Designing a minibinder for a lipoyl-binding domain

The target is a lipoyl-binding domain-containing protein from a Planctomycetaceae bacterium, or possibly one domain of it: MDATSCLELVTPDFGLANELLVVTAWLAKSGDSVTHGEPLVEITANDVTIGVSAPASGTLRQLCVEEDTVVTAGDVLAQIDLEET

The starting binder has 80 residues: GKESFTEKFREVFREMISKARELMKEYGYISASINLIFTDPNKNDIQLRVRLRNSKGKTMTFTARLSLDDGVIEVKIEEQ

The predicted pose of the binder on its target:
């Protein structure tokens, strides 16, 4: 269904049971236009940086987690207002 | 559906991390970044792009594609 909606970008379950996940960088700001596939946030797990990209084009409504915050699977990272069709 | 896709995603992601760490050790890459690219939020279709970088700035990229349609999970890895 392609109705007007707000997509929540949540922390994926990476399966890294013994590793802390920390949001280490936001690559976009509230209010930015974002494009599908555009990297939005970097989450660091020890020696690996994980970039989570925009799952759809839209407008970045809000960043829900500050940099240097520990996150777990299911935590909301950001809200994206989806473009209607 | 989504729970099955989530379990397969975890397996593939863990495999990609393990491969990235192996390549860093064997070939002198000093960092790894993994980008999750969601093909369609209404479909269980995800692309993982791994980018490794060495101390000279040279990069290697490989992509795993994970999709779930009609109960079939397909994984394909391509080097760039």
């Amino acid at each position: 269904m392609d109705a007007t909606s707000c997509l929540e970008l949540v922390t994926p379950d990476f399966g890294l049971a013994n590793e802390l996940l920390v949001v280490t960088a936001w690559l976009a700001k509230s209010g930015d236009s974002v494009t599908h596939g555009e990297p939005l946030v970097e989450i660091t797990a020890n020696d690996v940086t994980i970039g989570v990209s925009a799952p759809a084009s839209g407008t970045l409504r809000q960043l829900c987690v500050e940099e240097d915050t520990v996150v777990t699977a299911g935590d909301v990272l950001a809200q994206i207002d989806l473009e209607e069709t | 559906g989504k729970e099955s896709f989530t379990e397969k995603f975890r397996e593939v992601f863990r495999e990609m991390i393990s491969k990235a760490r192996e390549l860093m050790k064997e070939y002198g890459y000093i960092s790894a970044s993994i980008n999750l690219i969601f093909t369609d939020p209404n479909k269980n279709d995800i692309q993982l792009r791994v980018r490794l970088r060495n101390s000279k700035g040279k990069t290697m990229t490989f992509t795993a594609r994970l999709s779930l349609d009609d109960g079939v999970i397909e994984v394909k890895i391509e080097e760039q």

The site combines a target strand, running from V48 to A54, with nearby loops, notably P12 to L16. The binder's first strand pairs with that strand through backbone hydrogen bonds, while its first helix lies against target P12 to G15, V48 and I50. Every structure and outcome here comes from computational prediction, and none has been measured in the lab.

Each variant is built from the running best, initially the starting binder. Target residues are labelled as such, and all others are the binder's.

1. Q: On the helix, F9 rests against target P12, D13 and F14, and I17 against target V48. On the strand, F38 meets target P55 and makes a backbone hydrogen bond to target H36. How would you characterise the impact of F9I, I17A and F38D on the bound state? A: It is predicted to be destabilised. No reliable pose emerges, so there are no new contacts to inspect. All three swaps remove hydrophobic surface, a plausible cause, but their effects cannot be separated.

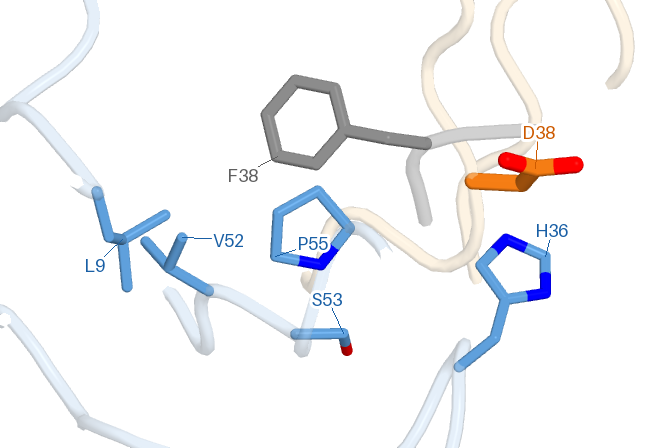
F38D, with the variant laid onto the earlier pose, showing the old side chain in gray, the new in orange and target L9, H36, V52, S53 and P55 in blue. In every panel, a dashed line is a polar contact in that particular model; a bond that most other predictions lack is treated as absent in the text.

2. Q: Helix residue R10 forms a salt bridge with target D13 and touches target G15. Is my colleague right that the R10D variant binds more poorly than the running best? A: No, it is predicted to bind more strongly, and becomes the running best. The pose shifts, and D10 hydrogen-bonds to the backbone of target D13 despite their like charges. R14 takes over the salt bridge and bonds to that backbone too, which may outweigh the lost pairing between L36 and target G51.

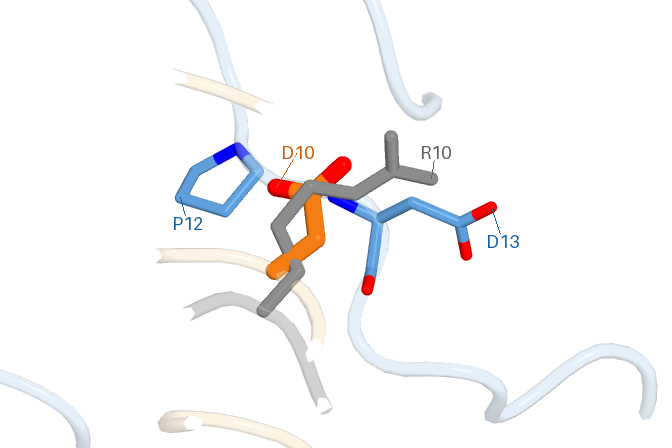
R10D beside target P12 and D13, with the old binder laid onto the new pose.

3. Q: D10 sits against target D13, while on the strand S33 grazes target T49 and L36 grazes target G37, G51 and S53. Do D10A, S33T and L36I leave binding intact? A: Yes, and predicted binding improves, so all three carry forward. In another shift of pose, A10 touches target D13, T33 meets target T49, and R14 loses its salt bridge. I36 nestles against target F14 and I50 and pairs with the backbones of target G51 and S53. Relief of charge repulsion may help, as may two beta-branched residues that suit a strand, but no swap is isolated.

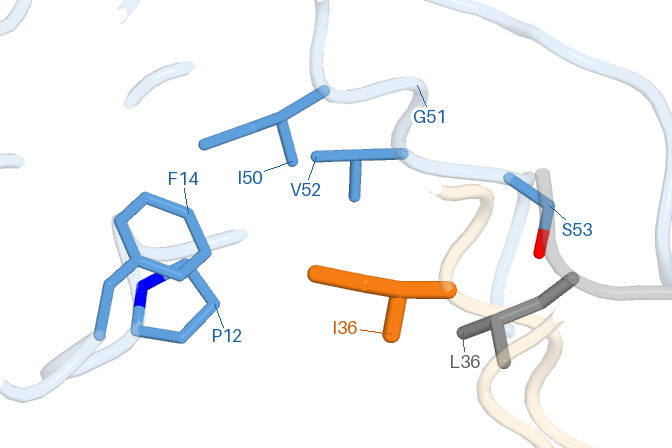
L36I among target P12, F14, I50, G51, V52 and S53.

4. Q: Strand residue A32 pairs with the backbone of target T49. Could you help me understand the effect of A32L on how well the binder recognises the target? A: Predicted recognition improves, and the swap joins the running best. L32 keeps the pairing and reaches target V48, while F13 gains target L16 and F38 gains a backbone hydrogen bond to target S53. Leucine probably covers hydrophobic surface that alanine leaves open.

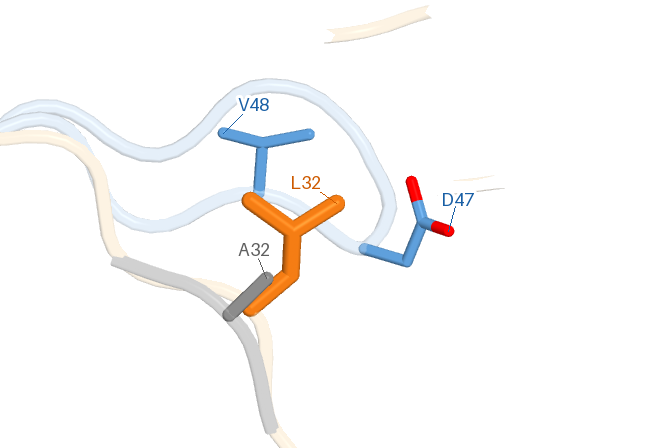
A32L beside target D47 and V48.

5. Q: Along the strand, I34 pairs with target T49 and G51 and touches target I50, I37 brushes target G37 and S53, and F38 lies on target S53 and P55. What do I34M, I37N and F38D do to the bound state? A: It is strongly destabilised in the prediction, with no trustworthy pose. Replacing three strand-favoring residues may undermine the pairing, though this variant cannot apportion the blame.

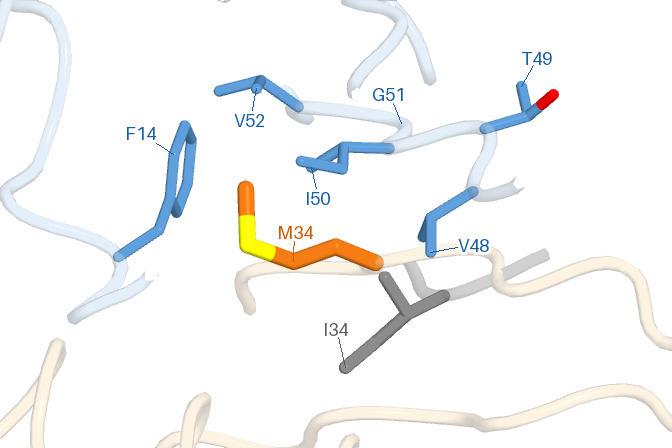
I34M, with the variant laid onto the earlier pose, near target F14 and V48 to V52.

6. Q: Helix residue K8 has no lasting target contact, whereas I34 touches target I50 and F38 touches target S53 and P55. Is it true, as my colleague thinks, that a variant with K8A, I34M and F38D binds more poorly? A: Yes, predicted binding is far poorer, and again the pose is uncertain. F38D is common to all three variants without a dependable pose, which makes it a suspect, although it has not yet appeared alone.

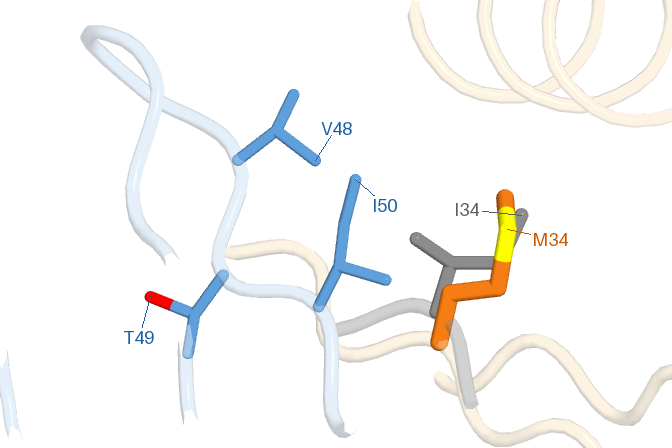
I34M beside target V48, T49 and I50.

7. Q: Strand residue I37 only skims target G37 and S53. Does I37N alone leave binding intact? A: No, it severely impairs predicted binding. N37 gains a hydrogen bond to target S53, but F38 loses its own, F13 leaves target L16, and I34 trades target I50 for target V48. Isoleucine may matter by holding the strand in shape, a job asparagine generally does less well.

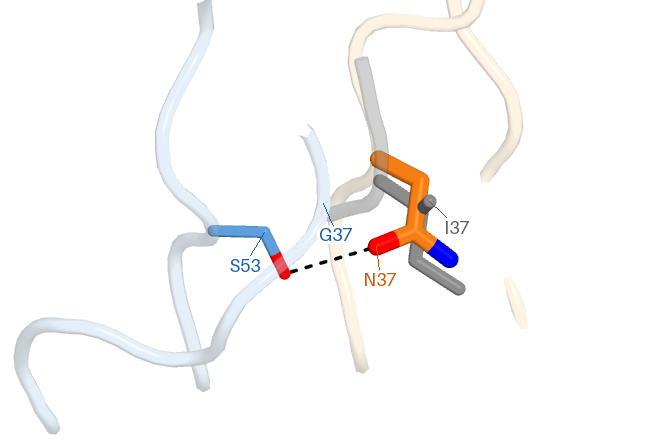
I37N beside target G37 and S53.

8. Q: R49, on the binder's second strand, makes no consistent contact with the target. I wonder how R49K affects recognition? A: Predicted recognition looks essentially the same, and R49 stays. Lysine makes no consistent contact either and keeps the positive charge, so the target probably meets much the same surface.

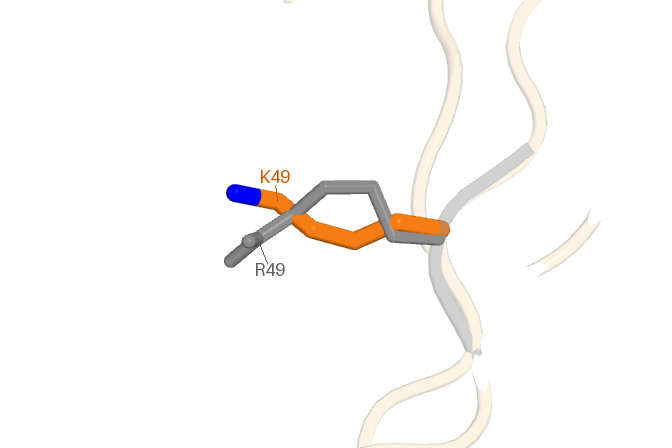
R49K, with no target residue near enough to draw.

9. Q: L32 leans on target V48 and pairs with target T49. How would you characterise the impact of L32V on the bound state? A: The modelled bound state is greatly destabilised. V32 keeps both interactions, but F13 loses target L16, T33 loses target T49 and I34 loses target I50, while other contacts form, including R21 to the backbone of target A45. The shorter side chain may seat the binder differently, though the local contacts do not explain so large a drop.

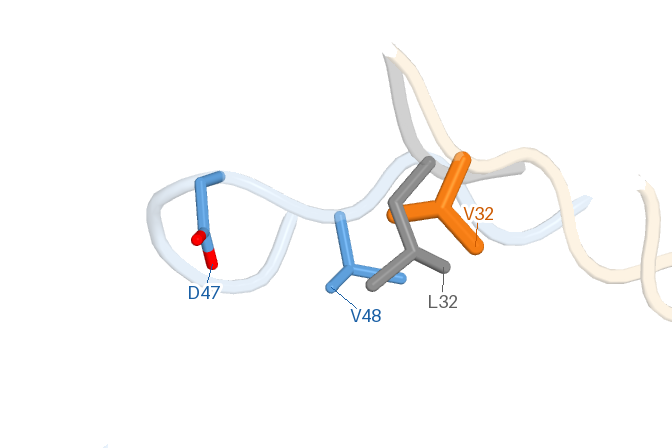
L32V beside target D47 and V48.

10. Q: Helix residue E22 has no regular partner on the target. My colleague expects the E22R variant to bind more poorly; what is your opinion? A: Predicted binding is comparable, and E22 stays. R22 finds no partner either, and T33 slips off target T49. The charge reversal is probably tolerated because it lies outside the interface.

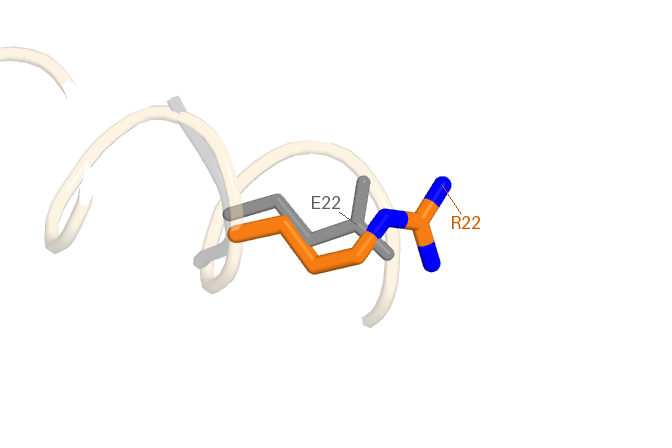
E22R, with no target residue within drawing range.

11. Q: F5 on the helix and L68 on the third strand lack stable target contacts, and N35 on the pairing strand just reaches target G51. Do F5K, N35Y and L68K leave binding intact? A: No, computed binding is much worse. Y35 settles on target G51 and neither lysine engages the target, while F13 loses target L16 and F38 its hydrogen bond to target S53. Charges at two hydrophobic positions could disturb the binder's own fold, but the bulky tyrosine cannot be ruled out.

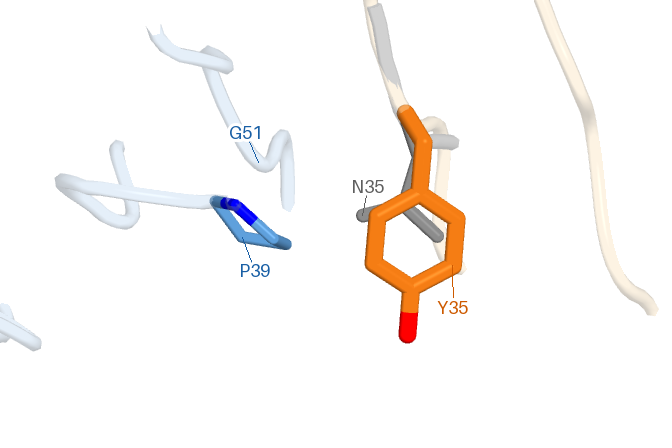
N35Y beside target P39 and G51.

12. Q: I17 contacts target L16 and V48. In the loop after the first strand, T39 brushes target H36, and P41 brushes target P55 and A56. Could you help me understand how I17F, T39D and P41E affect recognition? A: Predicted recognition suffers badly. F17 and D39 keep the same partners, E41 has none, F38 loses its hold on target S53, and T33 leaves target T49. Crowding by the ring or added negative charge near an acidic target might be responsible, but the swaps are not tested separately.

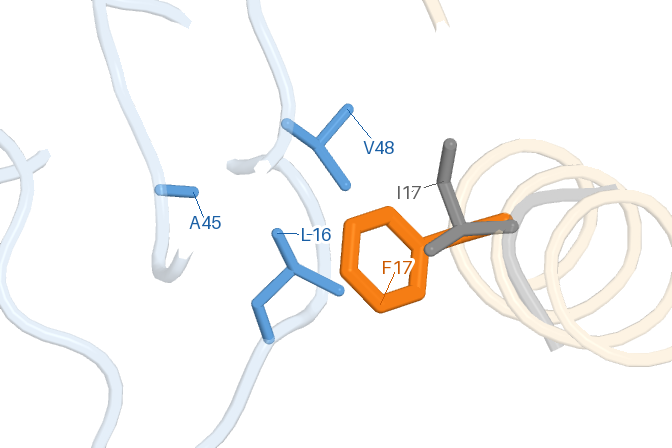
I17F among target L16, A45 and V48.

13. Q: I34 pairs with target T49 and G51 and rests on target I50. What is the impact of I34A on the bound state? A: It is predicted to be essentially unaltered, and the running best keeps I34. Alanine preserves all those interactions, although I17 loses target V48 and a few other contacts change. This position seems to contribute mainly through its backbone.

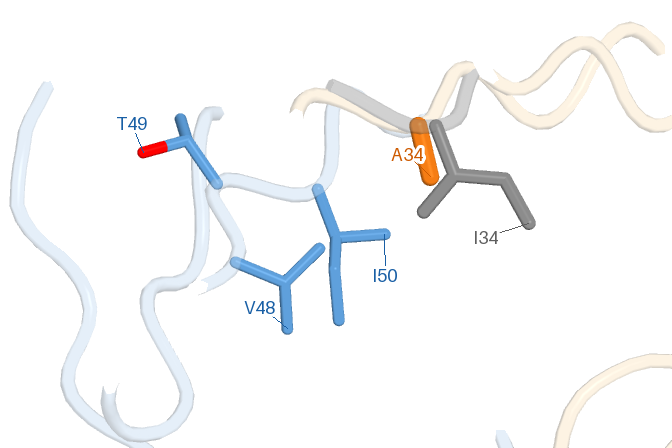
I34A beside target V48, T49 and I50.

14. Q: Helix residue F13 sits among target F14, L16 and I50. Is my colleague right to think the F13M variant binds more poorly than the running best? A: Yes, it is predicted to bind far more poorly. M13 keeps target F14 and I50 but misses target L16. F9 also loses target F14, I17 loses target V48 and T33 loses target T49. A broad, rigid ring probably fills this hydrophobic patch in a way that flexible methionine cannot.

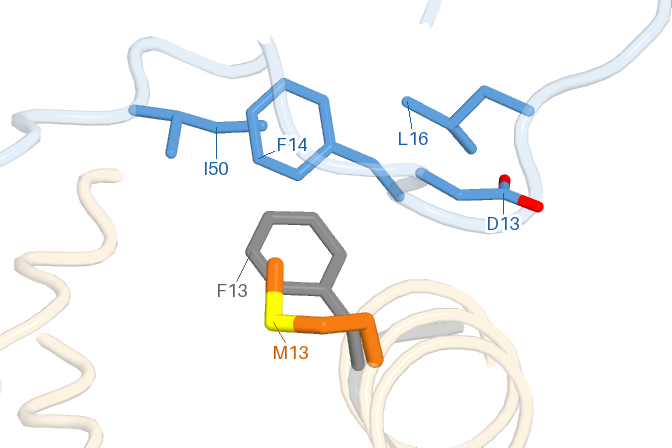
F13M among target D13, F14, L16 and I50.

15. Q: F13 occupies that same patch, its neighbor R14 touches target G15, and L32 covers target V48. Do F13V, R14Y and L32V leave binding intact? A: No, they sharply impair modelled binding. V13 reaches only target F14, Y14 lies on target G15 and L16, and V32 keeps leucine's partners. F9, I17 and T33 lose the same contacts as with F13M. L32V is already damaging alone, and the smaller residue at 13 may add to the harm, while the effect of R14Y is unresolved.

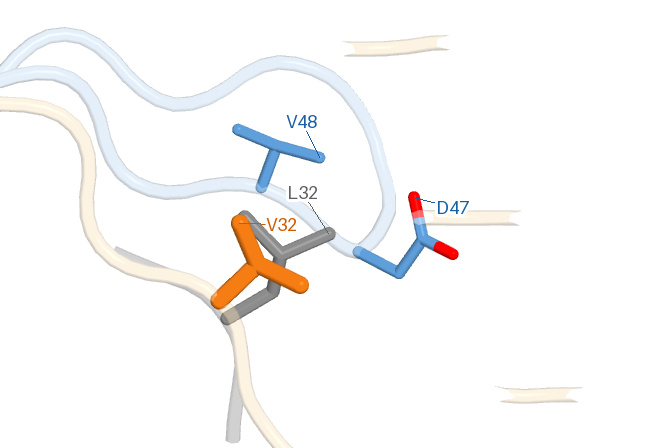
L32V in this variant, beside target D47 and V48.

16. Q: F38 lies against target S53 and P55, with a backbone hydrogen bond to the former. I wonder what F38D alone does to recognition? A: Predicted recognition suffers greatly. D38 makes no lasting contact, and the losses spread: F9 from target P12, F13 from target L16 and I34 from target I50. The ring likely anchors this end of the strand on the proline, where a short, charged side chain is a poor match. That fits the earlier variants containing F38D.

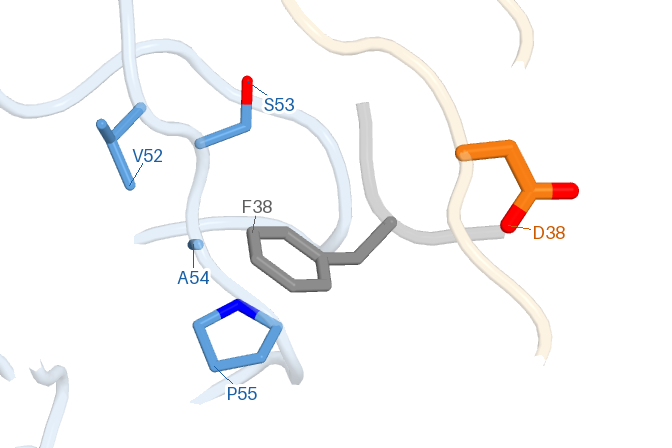
F38D beside target V52, S53, A54 and P55.

17. Q: Loop residue P41 lightly touches target P55 and A56. How would you characterise the impact of P41V on the bound state? A: The computed bound state is about as stable as before, and P41 stays. V41 skims the same residues plus target L7, F38 shifts its packing from target S53 to target V52, and F9 loses target F14. This peripheral position appears to tolerate another small nonpolar residue.

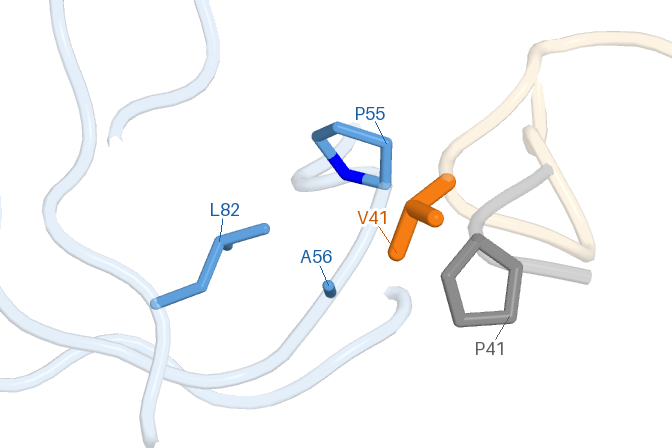
P41V near target P55, A56 and L82.

The overall best design is variant 4, which differs from the start by R10A, A32L, S33T and L36I. It is predicted to bind far better than the starting binder, with a confidently modelled interface.

Its sequence is: GKESFTEKFAEVFREMISKARELMKEYGYISLTINIIFTDPNKNDIQLRVRLRNSKGKTMTFTARLSLDDGVIEVKIEEQ

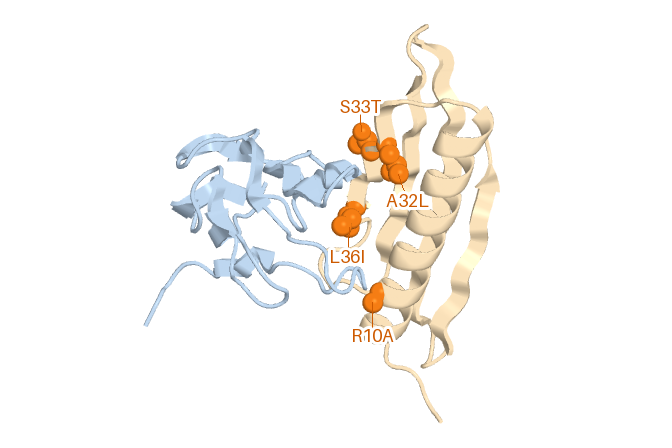
The whole final complex, with the target pale blue, the binder pale orange and the side chains that differ from the start as orange spheres.

What does this target want from a binder? The predictions favor a strand that pairs with target T49, G51 and S53 through the backbones of binder positions 32, 34 and 36. At one end, leucine at 32 covers target V48 and does better than alanine or valine. At the other, phenylalanine at 38 lies on target P55. Between them, isoleucine is preferred to asparagine at 37, beta-branched T33 and I36 are supported as part of a combined change, and 34 can be as small as alanine.

On the helix, the predictions favor an aromatic ring at 13 against target F14, L16 and I50, flanked by hydrophobic F9 and I17. Position 10 does not need a salt bridge, and alanine serves there. R21 forms salt bridges with target E19 and D47, though no swap tests their value. Positions 22, 41 and 49 tolerate the single swaps tried.

The predictions argue against aspartate at 38, asparagine at 37, valine at 32 and giving up the ring at 13. Less directly, they also caution against lysines at hydrophobic positions 5 and 68, and against extra acidic residues in the loop after the pairing strand.